# Shaping a minibinder against release factor glutamine methyltransferase

The starting design is a 70-residue minibinder that rests its helices, loops and outer stretches of sequence against release factor glutamine methyltransferase.

Target sequence: MTIDGLLAEAVAGLTATSDSPRLDAELLLAETLGRNRTWLRTWPEVTVEAPLATHFREQVARRAAGEPVAYLLGRTGFHAIDLAVTPATLIPRPETEELVERALELGGAAGADRARVLDIGTGSGAIALALAAARPNWTVTATDNSSAALAVAAANAAELGLERVELHAGDLFAGLTGPWELIVSNPPYIAADDPHLGAGDVGFEPRGALAAGPDGLDCLRRLAAEGPAHLVPGGWLLVEHGWDQGAAVPDLFTEAGLAEVATHRDLAGQERFTEGRRP

Starting design: RKYLIRLNLVAENKDGEREQYDIEAEIEVPPGVTPEQAADDLLFEVIEEHGLKLTPEDLDEAEIEFERLR

Structure prediction before any mutation:
Amino acid sequence: MTIDGLLAEAVAGLTATSDSPRLDAELLLAETLGRNRTWLRTWPEVTVEAPLATHFREQVARRAAGEPVAYLLGRTGFHAIDLAVTPATLIPRPETEELVERALELGGAAGADRARVLDIGTGSGAIALALAAARPNWTVTATDNSSAALAVAAANAAELGLERVELHAGDLFAGLTGPWELIVSNPPYIAADDPHLGAGDVGFEPRGALAAGPDGLDCLRRLAAEGPAHLVPGGWLLVEHGWDQGAAVPDLFTEAGLAEVATHRDLAGQERFTEGRRP
Amino acid sequence: RKYLIRLNLVAENKDGEREQYDIEAEIEVPPGVTPEQAADDLLFEVIEEHGLKLTPEDLDEAEIEFERLR
């Protein structure tokens, strides 16, 4: 069957489960053929060998059943880098790219081209590796309590030539000796009973990366309470949170003695990140 | 998610002449897609707009650079 025949078949099978059936099909076929999407469009009449067509159809069937494209490819784009991902890690979110941009501003505003930066709950390494790629002179430490996630982060660091990023196994600040100019985290912040935990791509992701107790604030409370002691004076704590946590998280930061507490919105207008400075 | 994409491509144009195309454009990159993967749409638009005739080698030698915008 030709490339355009396989793509048309796949699009028809994906319409019910994907918001982007053509893009999904093209990504899966390009990966299967070891080509880019431009190649598929330039020579759509090329016949695909039967073993490759079979593999592609199997990938399309898994996608049709709801499996995220990022897990099927084993990779996803994030900020300015490409990351390996597995079901042991959260698939990095577009709003977290805005968190990275804010982190770059805060670290730069301190006048330090050699900032020490901590990423807590690093997952695939998304935040830490994006920061390290953008700031060659920053010293970045990334921690996660999942050894499976840290294995993915290590593989990503190696592939990107960013092995200078220090990876640490531990729960939040356990075993770490600060201080840092910047502490960044995308922690789990979803309430344990939230029905969205079972919906769509989220249902395939690790629950420990998503859920944070009955009100979703268990991890955010600990970050707010413990984080300031790990900052230099003038250092920043920056955390992602849910759209409905834009009152609670600033209160936690203020109660912890942080100054200049501010909440930022993502591109969809939802309150998403809160920052605070250690006086 | 916006990126500045720079493409360099050498290919045969619709008049049969081999020319170099240097294209800069701002593009929106979908979630979960790399800038390189999204730049494929731009590269194909350039190919169609100029009626370019590519060999597989021409495509392999195409260069894509990207820079995240704010």

On one side, the binder's first helix sets D40, D41, L43 and F44 against target N36, R37, T38 and R41, while P56 and L59 of its second helix lean on target W43. On the other, binder R1, Y3 and R68 meet target H79 and the acidic patch of E97, E98 and E101. All structures and changes in binding here come from computation, not experiment.

## 1. T34K+I47Q+F66I

What does T34K+I47Q+F66I do to the starting design? It ranks far worse. Binder T34, in a loop, originally touches target G77 and D82; helical I47 grazes target T38 and T42; and strand residue F66 rests on target A80. The variant cannot be placed reliably, so no single mutation can be blamed.

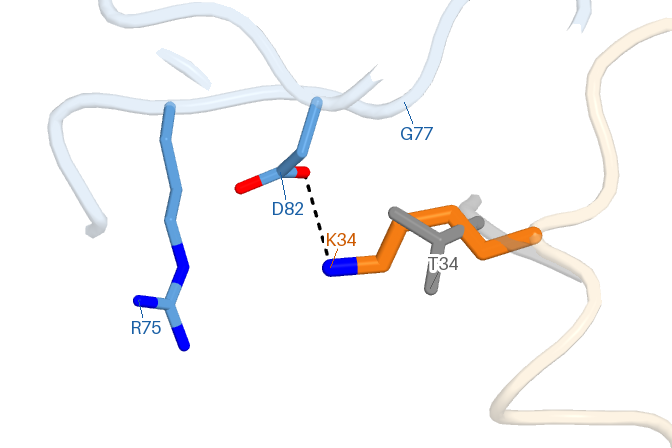
T34K is shown with the old side chain in gray, the new one in orange, and target R75, G77 and D82 in blue. These views use one predicted model apiece and draw its polar contacts as dashes; the text follows the consensus of the predictions, so the two can differ.

## 2. G32Y+D41Y+L59H

How does G32Y+D41Y+L59H fare? This combination ranks far worse than the start. Beforehand, the binder's G32 backbone hydrogen-bonds to target T76, D41 pairs with target R37 and R41, and L59 nestles against target T38, W39 and W43. No dependable pose emerges afterward, and disturbing any of these contacts could be responsible.

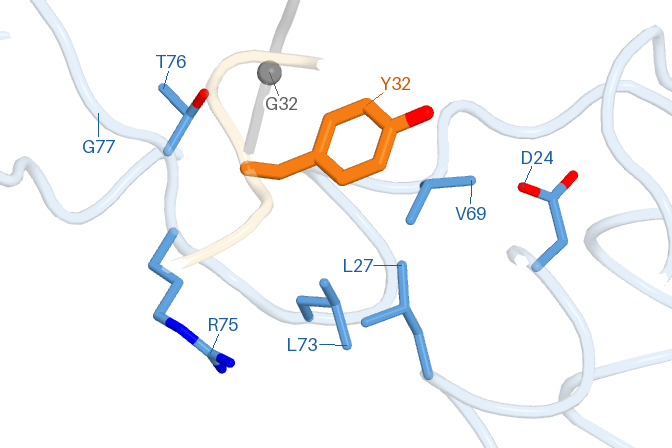
G32Y appears with nearby target residues, including L73, R75, T76 and G77.

## 3. R1Y

What happens with R1Y alone? The design ranks worse. At the binder's N-terminus, tyrosine still touches target E97 and adds a hydrogen bond to target E98, but arginine's salt bridge to E97 disappears. Binder R68 also loses its bridge to E98. A neutral hydrogen bond seems a poor exchange for charge pairing in this setting.

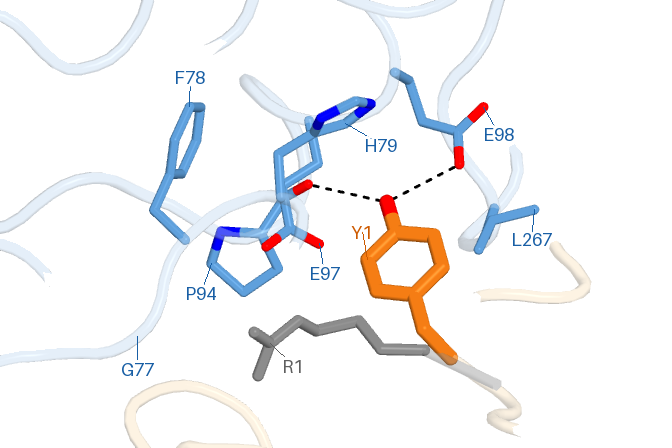
R1Y is drawn among target residues including H79, P94, E97 and E98.

## 4. L59E

Where does L59E, in the second helix, leave the design? It ranks worse than the start. Leucine lies against target T38, W39 and W43, whereas glutamate finds no lasting partner, probably because a charge suits this largely nonpolar surface poorly. The pose shifts: binder P35 reaches target A80, but binder Y3 loses its hydrogen bond to target H79, and target T38 loses its backbone hydrogen bond from binder D40 and its packing with binder L43.

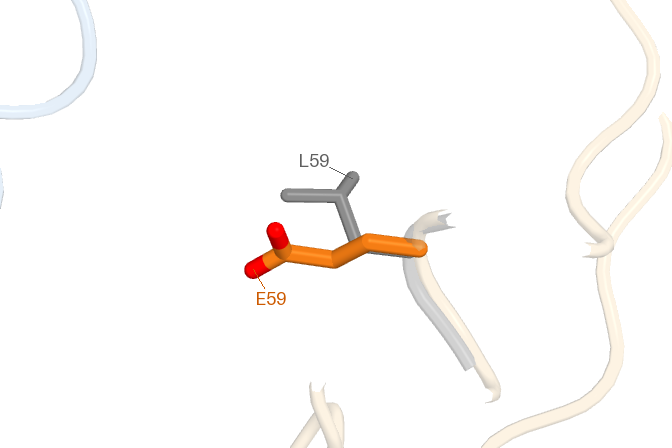
L59E is shown with the old binder laid onto the new pose and no target residue near enough to draw.

## 5. R1N+D41E+R68Q

What should we expect from R1N+D41E+R68Q? The ranking is far worse, with no trustworthy pose. The neutral amides cannot reproduce the salt bridges from binder R1 and R68 to the target's acidic patch. D41E keeps the charge that pairs with target R37 and R41 but lengthens its reach. Lost charge pairing is a plausible cause, though these effects cannot be separated.

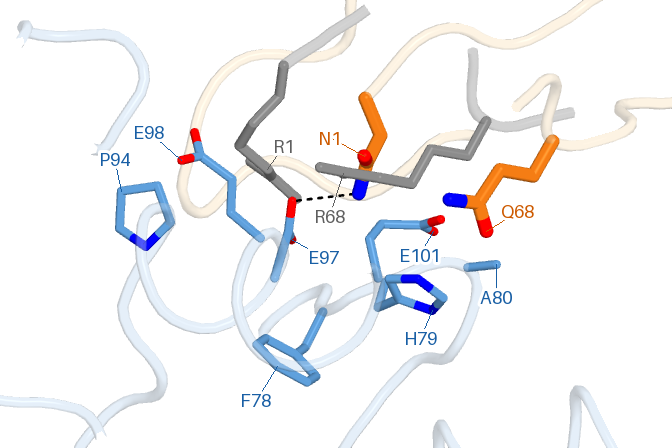
R68Q and R1N appear with target residues including H79, E97, E98 and E101.

## 6. D40A+L43A+R68E

And D40A+L43A+R68E? It ranks far worse, leaving the start as the current lead. Alanine lacks the carboxylate that binder D40 offers target R37 and T38 for hydrogen bonding, and the bulk that binder L43 sets against T38. R68E puts an acid where arginine faced the target's glutamates. Repulsion and lost contacts may both contribute, but the variant's placement is too uncertain to tell.

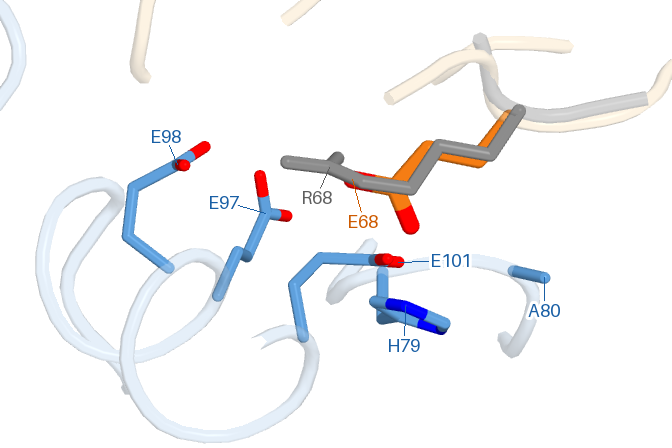
R68E is laid onto the earlier design's pose beside target H79, A80, E97, E98 and E101.

## 7. V33T+P35L+R68Y

How does V33T+P35L+R68Y compare? It ranks better and becomes the current lead. On the binder's third strand, Y68 gives up arginine's salt bridges, instead hydrogen-bonding to target H79 and E101 and resting against target H79 and A80. Where binder P35 only brushed H79, L35 packs against target D82 and hydrogen-bonds to it through the backbone, perhaps because leucine has the amide hydrogen that proline lacks. Binder position 33 merely trades a glancing contact with target L23 for one with G77.

Elsewhere, binder R1 gains contacts with target G77 and H79, while binder D41 loses its bridge to target R41. The credit belongs to the mutations as a set.

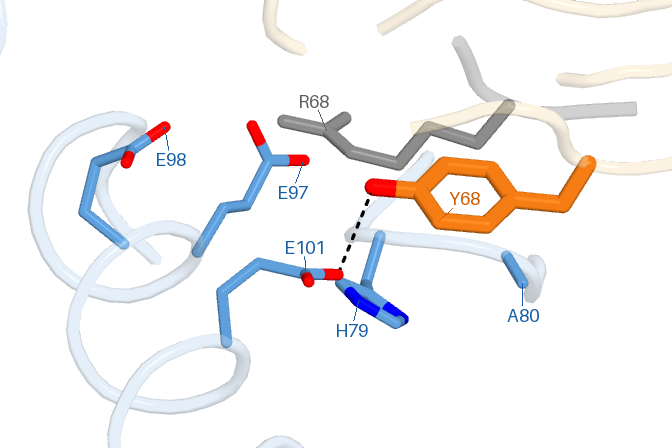
R68Y is shown with target H79, A80, E97, E98 and E101.

## 8. R1Y+Y3S+P56F

What comes of adding R1Y+Y3S+P56F? The result ranks about the same, and the current lead stays. Binder Y1 touches target H79 and A80 but drops arginine's salt bridge to target E97, and neither Y1 nor S3 keeps its predecessor's hydrogen bond to the H79 backbone. Meanwhile, binder F56 reaches target W39 as well as W43, and binder D41 regains target R41. Gains and losses may cancel.

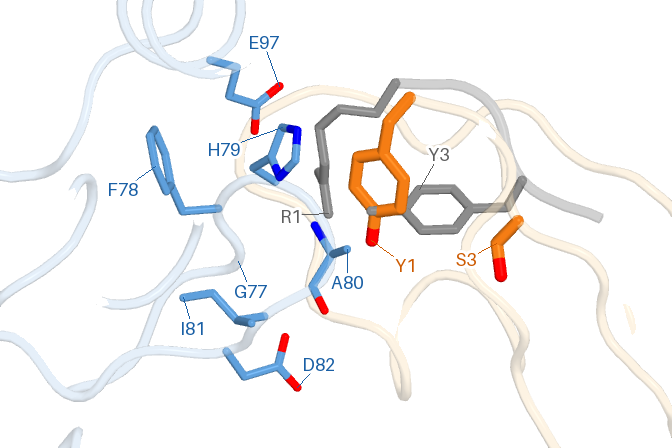
R1Y and Y3S are drawn with target residues including H79, A80 and E97.

## 9. L54I

Does L54I move the ranking? It comes out about level and is not kept. In the current lead, this binder loop residue only skims target W43, and isoleucine does likewise, so the change in branching probably matters little. The salt bridge from binder D41 to target R41 returns without evident benefit.

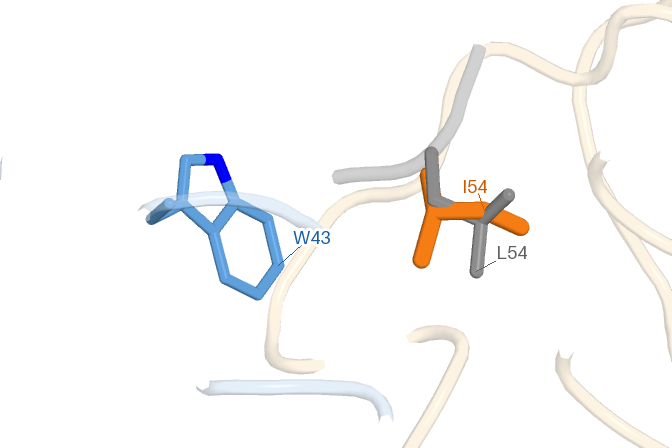
L54I appears beside target W43.

## 10. R1Q+T34D+P56W

What follows from R1Q+T34D+P56W? The design ranks far worse than the current lead and sits differently. Binder position 1 leaves target G77, H79 and E97, and position 34 leaves target T76 and D82. Whereas binder P56 touched target W43, W56 lies against target L150, A151, A154 and L167, with a backbone hydrogen bond to L167. These new contacts apparently fail to compensate for the original arrangement.

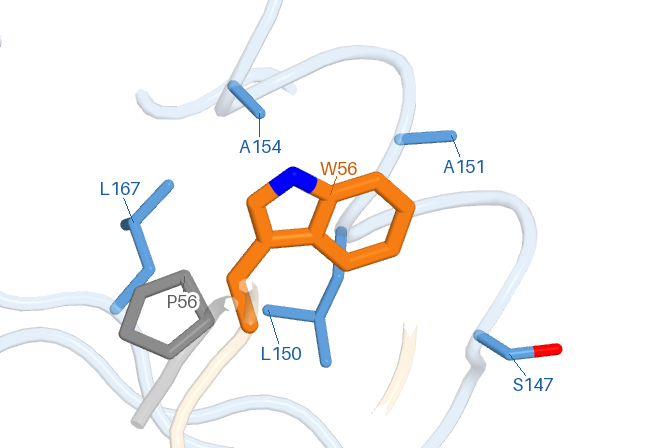
P56W is shown with the old binder laid onto the new pose, near target S147, L150, A151, A154 and L167.

## 11. L59P

How does the binder take L59P? It ranks worse. Leucine's packing with target T38, W39 and W43 gives way to a faint contact with target N36. Proline may also distort the second helix, but since glutamate costs rank here too, losing leucine's nonpolar contact is the simpler shared explanation.

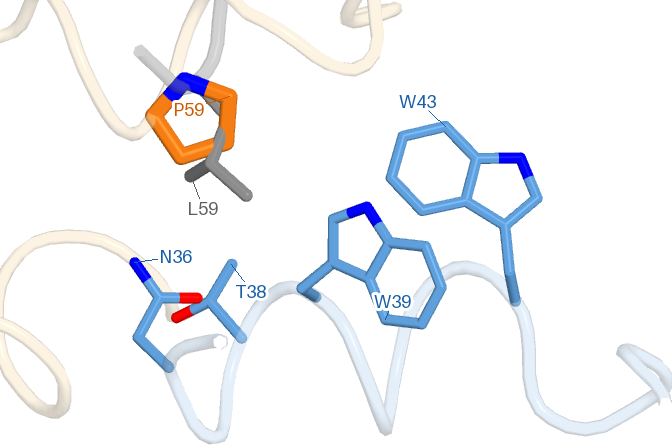
L59P is drawn with target N36, T38, W39 and W43.

## 12. F44M

What about F44M, in the first helix? This mutation ranks better and joins the current lead. Phenylalanine rests on target R41, while methionine extends the contact to target R37 and T38, although binder L59 slips off target W43. A flexible nonpolar chain probably follows this surface, with its long arginine stems, more closely than a rigid ring does.

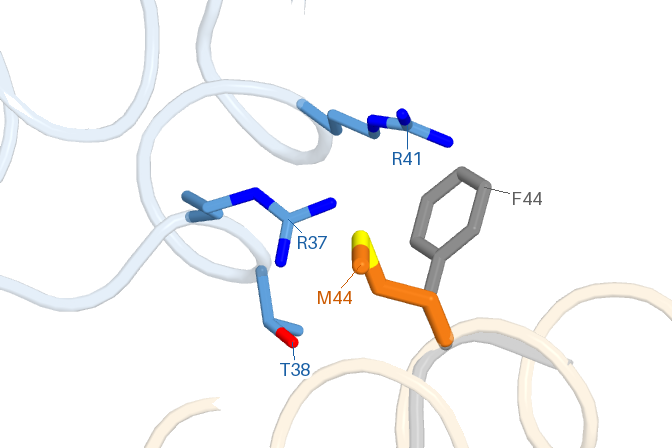
F44M appears with target R37, T38 and R41.

## 13. M44S

What does M44S make of the same position? The variant ranks worse, so methionine stays. Serine hydrogen-bonds to target T38 and R41 and still lies against R41, but loses methionine's packing with target R37 and T38. Even with an added backbone hydrogen bond from binder Q37 to target R37, polar contacts seem worth less here than broad packing.

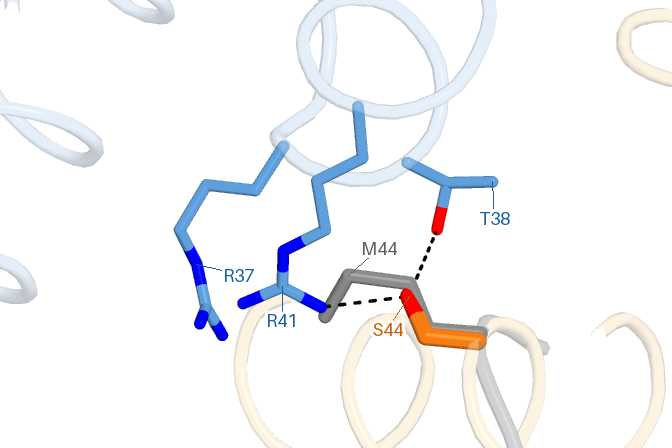
M44S is shown beside target R37, T38 and R41.

## 14. Y3F+A39G+G51K

Where does Y3F+A39G+G51K land? It ranks better and takes over as the current lead. On the binder's first strand, losing the hydroxyl exchanges a hydrogen bond to the target's H79 backbone for packing against target A80. Binder positions 39 and 51 have no persistent target contact before or after. The nonpolar pairing may help, but the contacts do not settle which mutation brings the gain.

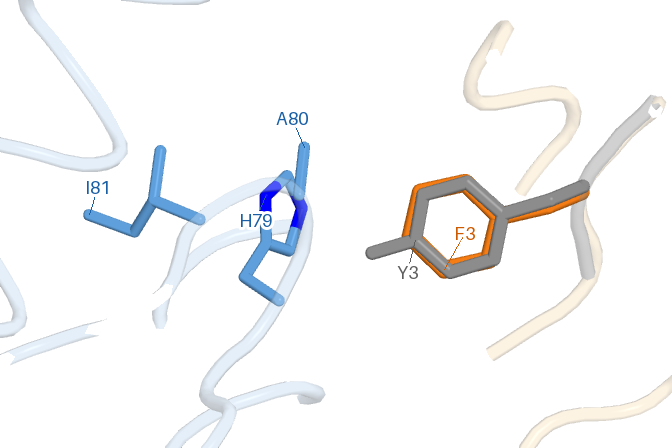
Y3F is drawn with target H79, A80 and I81.

## The best design and what the target wants

The design from round 14 is the best overall. It carries Y3F+V33T+P35L+A39G+F44M+G51K+R68Y, ranks far better than the start, and has a confidently predicted interface.

Final design: RKFLIRLNLVAENKDGEREQYDIEAEIEVPPGTTLEQAGDDLLMEVIEEHKLKLTPEDLDEAEIEFEYLR

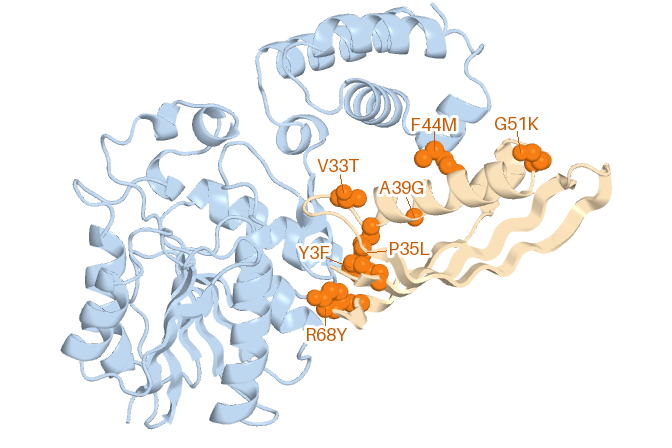
The final complex shows the target in pale blue and the binder in pale orange, with side chains that differ from the start as orange spheres.

Along the target's stretch from N36 to W43, the predictions favor acidic anchors beside nonpolar packing. Binder D40 hydrogen-bonds to target N36, R37 and T38, binder D41 pairs with R37, and binder L43 covers T38, though these positions change only in combinations. Single mutations give firmer support for flexible methionine at binder position 44 and leucine at 59.

Around target H79, the predictions favor arginine at binder position 1, reaching target E97. The best design also has aromatic rings at 3 and 68 against target A80, with Y68 hydrogen-bonding to target H79 and E101, and leucine at 35 against target D82. Each of those arrives with other mutations, so its own contribution remains uncertain.

The computed rankings argue against glutamate or proline at binder position 59, serine at 44, and tyrosine at 1 on its own. They also counsel caution in replacing several polar anchors together, which repeatedly leaves the binder without a reliable predicted pose.